Nanobody edits against a bacterial ACT domain-containing protein

The target was a bacterial ACT domain-containing protein: MAIRTALTLRLENTLGALDRVCQALARENANIIGMSLEGTGVLLLVADNPVHVAGLLRNRDYIVEEREVLYVTVSNGPGGVSAAARLLSQAGVNIEYAFATAGSEQEMAALVVVVEDAQRAAAAAGM

The starting nanobody, numbered sequentially along its chain, was: QVQLQESGGGLVQAGGSLRLSCKASGITSSIHITTWYRQAPGKERELVALIWSSGLKGTVDSVKGRFTISRDNVQNTVYLEMNNLKPEDTAVYYCNAVGRRRGAEYWGQGTQVTVSS

All structures and binding changes below were computed predictions, and none was checked by experiment.

The first candidate combined N96Q and R100P in CDR3. N96 hydrogen-bonded to target R10, while R100 lay against target E96, near the like-charged R67. The pair was computed to be very unfavorable, and no reliable pose emerged. A longer amide could have spoiled the hydrogen bond, or proline could have distorted the loop.

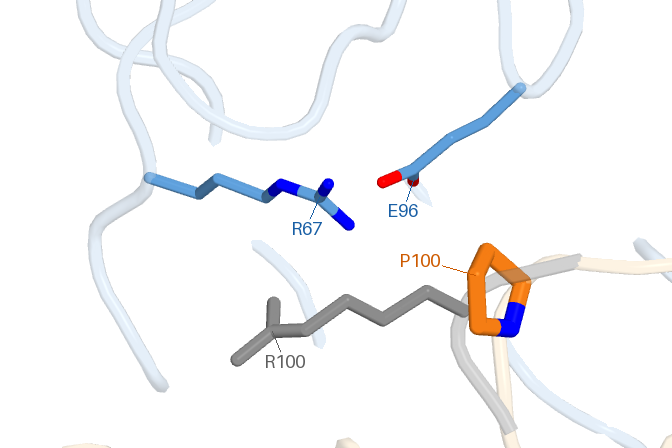
R100P overlaid on the earlier pose near target R67 and E96, with the old side chain gray, the new one orange and target residues blue. In every panel, a dashed line is a polar contact in that particular model; the discussion ignores those that don't recur across predictions.

L56R changed a CDR2 leucine that rested on target E65. It was predicted to be harmless but no better, and was not kept. The arginine still touched target E65, and added a salt bridge to E66 and a hydrogen bond to the V64 backbone. Repulsion from target R58 and loss of the binder H32 hydrogen bond to E65 may have cancelled those gains.

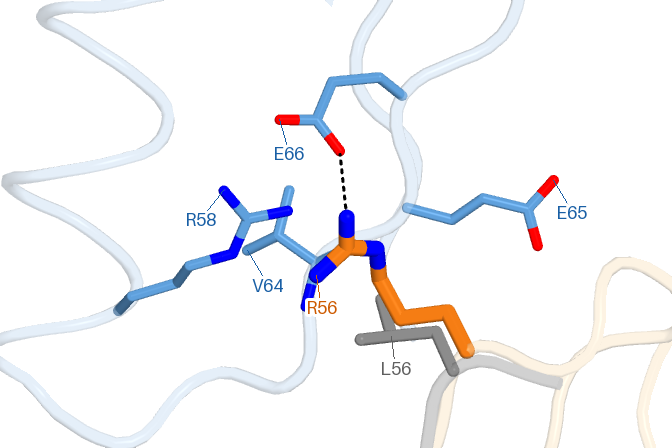
L56R with target R58, V64, E65 and E66.

S54G in CDR2 came with V98M in CDR3. S54 hydrogen-bonded to target E65, and V98 packed against target T40. This candidate underperformed badly in silico and could not be placed with confidence. The missing hydroxyl, the longer methionine or both could have been responsible.

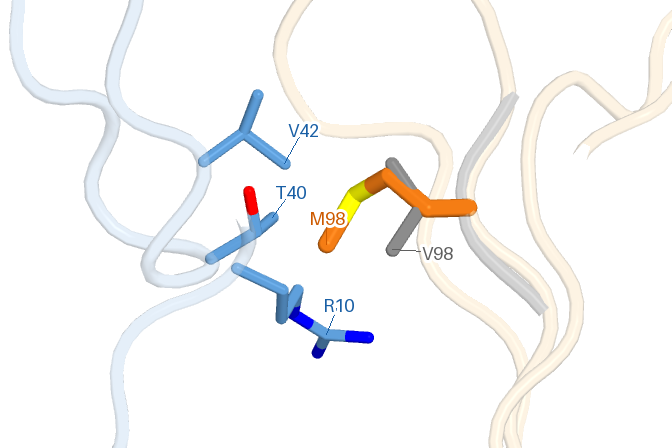
V98M overlaid on the earlier pose, with target R10, T40 and V42.

N96S shortened the CDR3 asparagine that hydrogen-bonded to target R10. It was predicted to weaken binding, and the pose became uncertain. Serine may have been too short to reach the arginine.

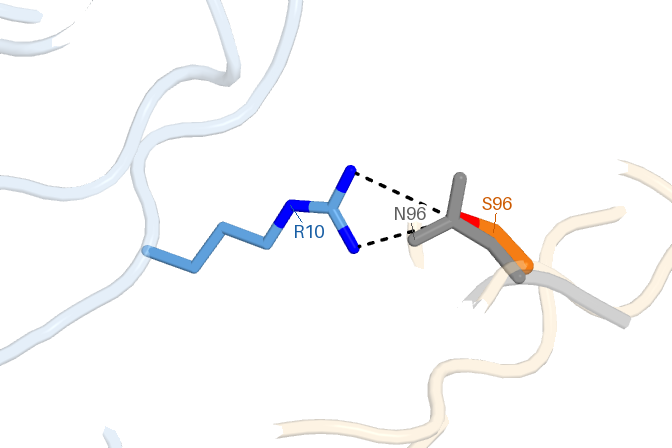
N96S with target R10.

R100L and R102M replaced two CDR3 arginines. R100 touched target E96 close to R67, and R102 only grazed target E96 and Y97. The pair was predicted to strengthen binding and became the parent sequence. L100 packed against both R67 and E96, while M102 stayed peripheral. Binder I33 also gained contact with target R10, and binder L56 with target I63. Trading charge repulsion for nonpolar packing was a plausible benefit, though this candidate did not separate the edits.

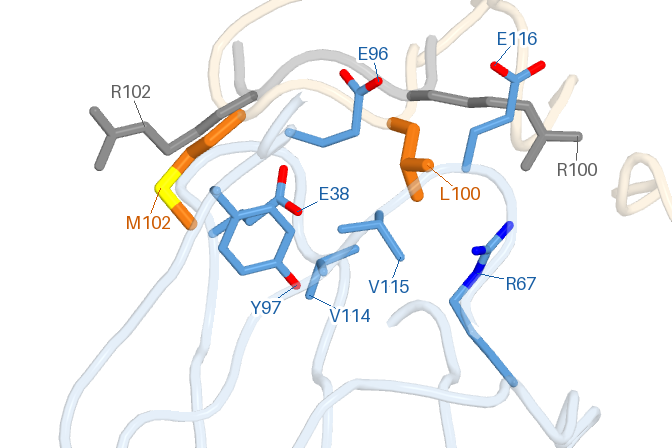
R100L and R102M with target residues including R67, E96 and Y97.

K57N altered a CDR2 lysine that brushed target I63. It was superior by the score and was carried forward. The asparagine made equally slight contact, so the contacts did not explain the gain.

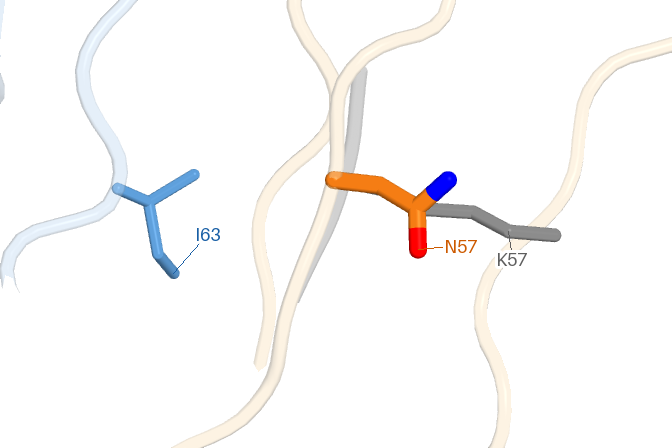
K57N with target I63.

V98I added a carbon to the CDR3 valine lying against target T40. It was predicted to be very harmful. Isoleucine touched target R10 and V42 as well as T40, but binder I33 lost its contact with R10. The extra bulk probably disturbed the fit around that arginine, so touching more residues did not mean packing better.

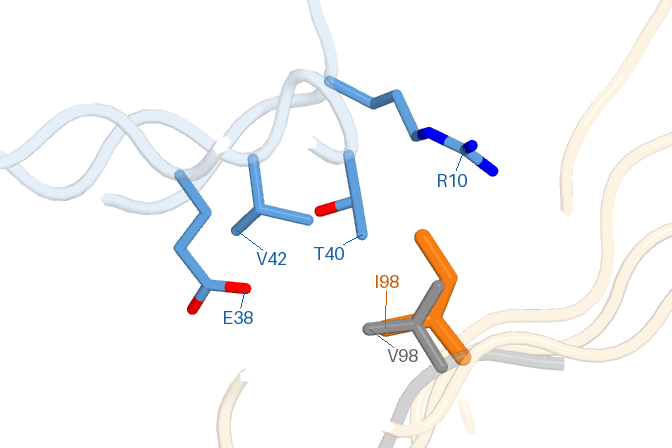
V98I with target R10, E38, T40 and V42.

In CDR1, S29I replaced a serine in marginal contact with target E116. It was computed to be neutral, and the parent sequence stayed. The isoleucine found no consistent partner. Contacts elsewhere shifted in ways that may have balanced out: binder L50 took up packing on target R10 as I33 and Y37 lost it, binder V60 and D61 gained contacts with the target's own D61, and binder H32 lost its hydrogen bond to target E65.

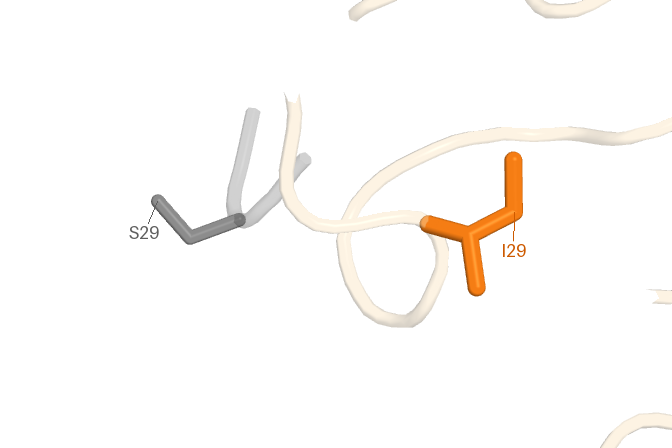
S29I with the old binder overlaid on the new pose and no target residue near enough to draw.

L100R put arginine back in place of a leucine that by now contacted target R67, E96, V114 and E116. It was inferior by the score. Arginine packed only on E96 and again sat near the positive R67, while binder R101 lost its salt bridge to E96. Because M102 stayed in place, this reversal showed that leucine contributed to the predicted gain in its own right.

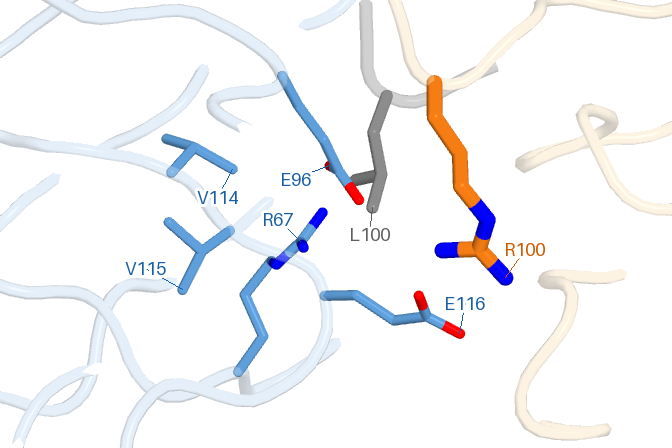
L100R with target R67, E96 and V114 to E116.

L100P exchanged the same leucine, with the same target contacts, for proline. It was predicted to weaken binding greatly. Proline retained only the contact with target E96, and the binder R101 salt bridge again disappeared. Its compact ring probably covered too little surface and constrained the loop that presented R101.

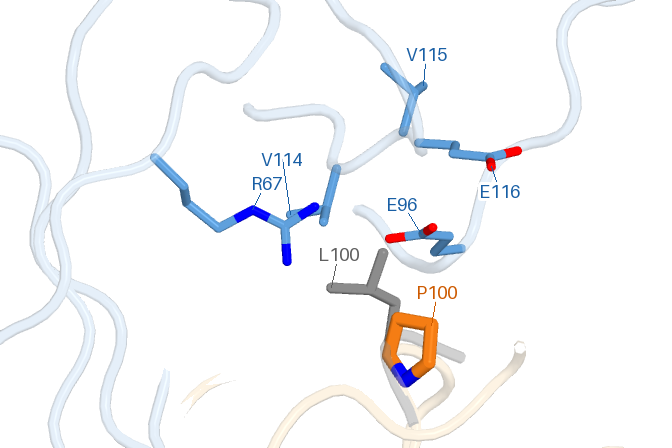
L100P with target R67, E96 and V114 to E116.

S30G in CDR1 was paired with G58P in CDR2. S30 had no stable target contact, and G58 skimmed target I63. The candidate was far inferior by the score and gave no dependable pose. With so little contact to lose, altered backbone geometry at either site was a possible cause.

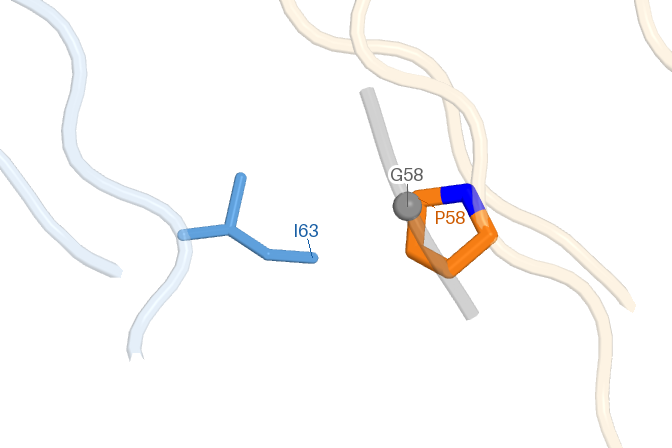
G58P with target I63.

G58L and R101K changed that glycine beside target I63 and the CDR3 arginine that hydrogen-bonded to target N94 and paired with E96. They were computed to be strongly unfavorable, leaving the pose unresolved. Leucine may not have fitted in place of glycine, or lysine may have kept the charge without reproducing arginine's hydrogen-bonding geometry.

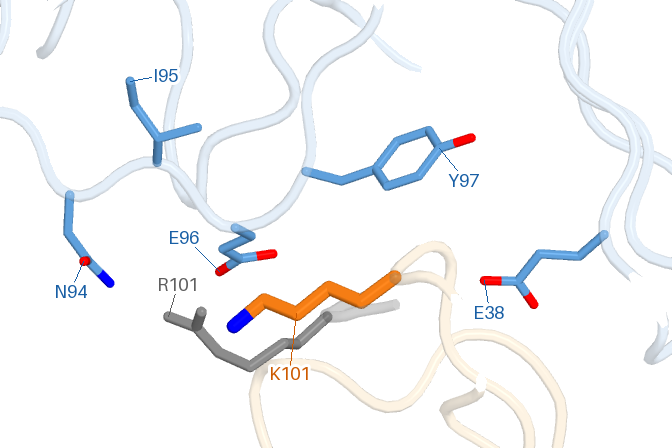
R101K with target E38 and N94 to Y97.

S29I was then combined with E105T. S29 lightly touched target E116, while E105 in CDR3 formed a salt bridge with target R10 and leaned on T40. The pair underperformed severely in silico, with no trustworthy pose. Since S29I alone had been neutral in this parent sequence, losing the negative charge facing R10 was the likelier cause.

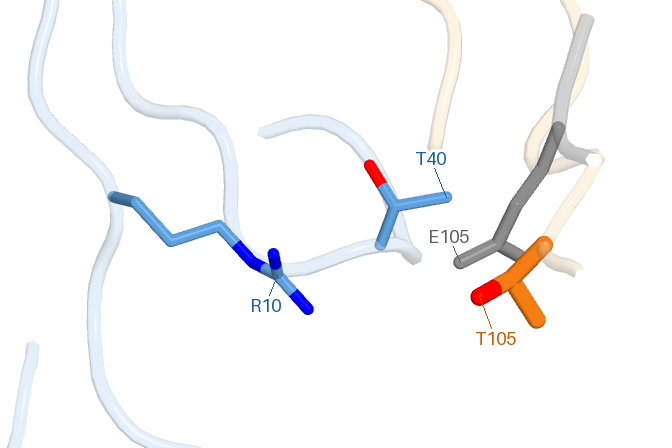
E105T with target R10 and T40.

L56V trimmed the CDR2 leucine resting on target E65. It outperformed the parent sequence in silico and replaced it. Valine made only faint contact with target I63 and V64, but binder W52 gained packing against target V42. The smaller residue may have let the tryptophan settle more fully.

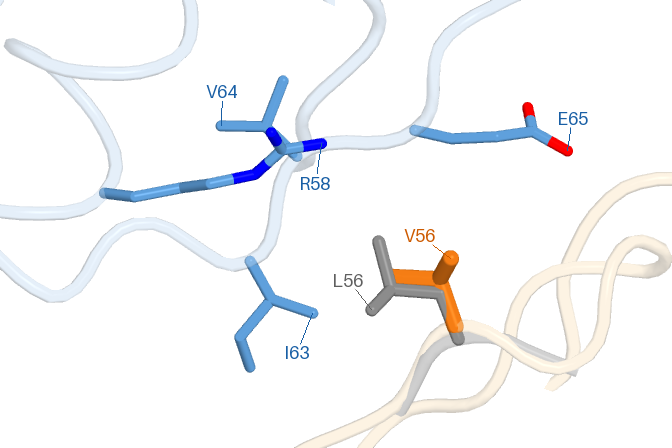
L56V with target R58, I63, V64 and E65.

L50W and V98I enlarged a CDR2 leucine touching target I63 and the CDR3 valine touching target T40. They were predicted to be highly harmful, and no convincing placement was found. V98I had been very unfavorable alone, so the tryptophan could not be judged separately.

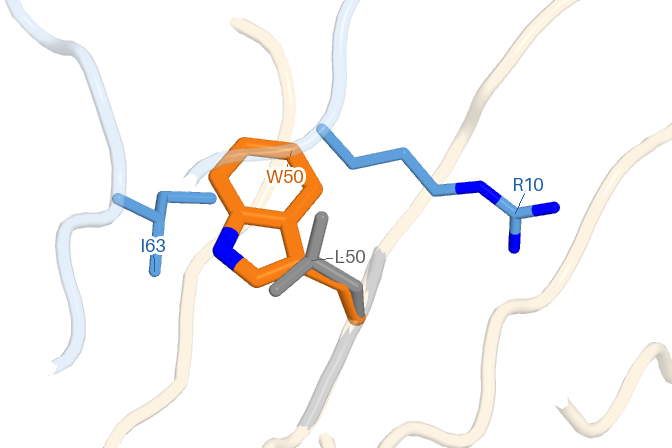
L50W overlaid on the earlier pose, with target R10 and I63.

R101L removed the CDR3 arginine that formed a salt bridge with target E96. It was predicted to weaken binding sharply. Leucine packed against target Y97 instead, while binder L100 lost contact with target V114 and binder H32 lost its hydrogen bond to target E65. Nonpolar contact apparently could not replace a charge pair that helped position the loop.

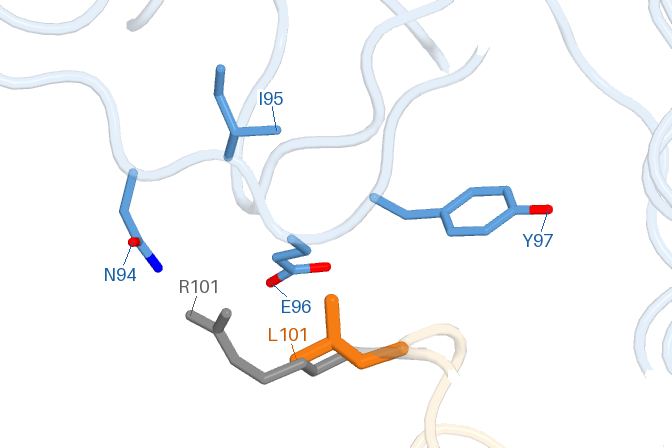
R101L with target N94, I95, E96 and Y97.

The best design carried L56V, K57N, R100L and R102M. It was far superior to the start by the score, and its interface was modelled with confidence.

Final sequence: QVQLQESGGGLVQAGGSLRLSCKASGITSSIHITTWYRQAPGKERELVALIWSSGVNGTVDSVKGRFTISRDNVQNTVYLEMNNLKPEDTAVYYCNAVGLRMGAEYWGQGTQVTVSS

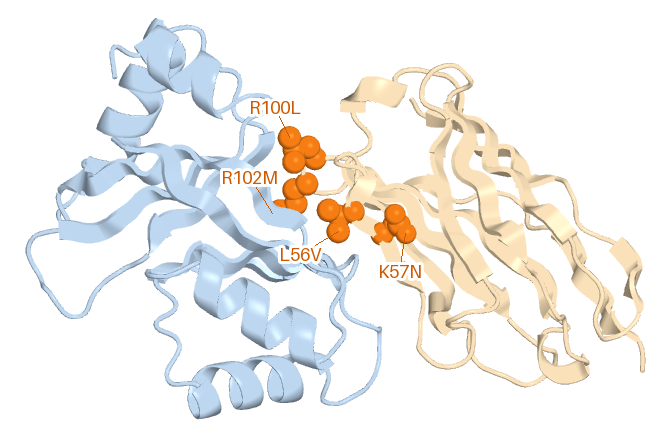
The final complex, with the target pale blue, the binder pale orange and side chains that differ from the start as orange spheres.

Overall, the predictions favored a binder that surrounded target R10 with polar partners: hydrogen bonds from T35, Y37 and N96, and a negative charge at E105. Binder H32 and S54 hydrogen-bonded to target E65, binder L50 covered target I63, and the aromatic W52 spread over target T8, L9, V42 and E65.

In CDR3, they favored a compact valine at 98 against target T40, leucine at 100 against target R67, E96 and V114, and arginine at 101 paired with target E96. Binder M102 ended up against target E38 and Y97, though its contribution was never isolated. In CDR2, valine at 56 and asparagine at 57 were preferred despite little direct contact.

The predictions argued against extra bulk at binder position 98, arginine or proline at 100, serine at 96, leucine at 101 and, probably, losing the acid at 105. Replacements of binder G58 were unfavorable too, but were only tried alongside other edits.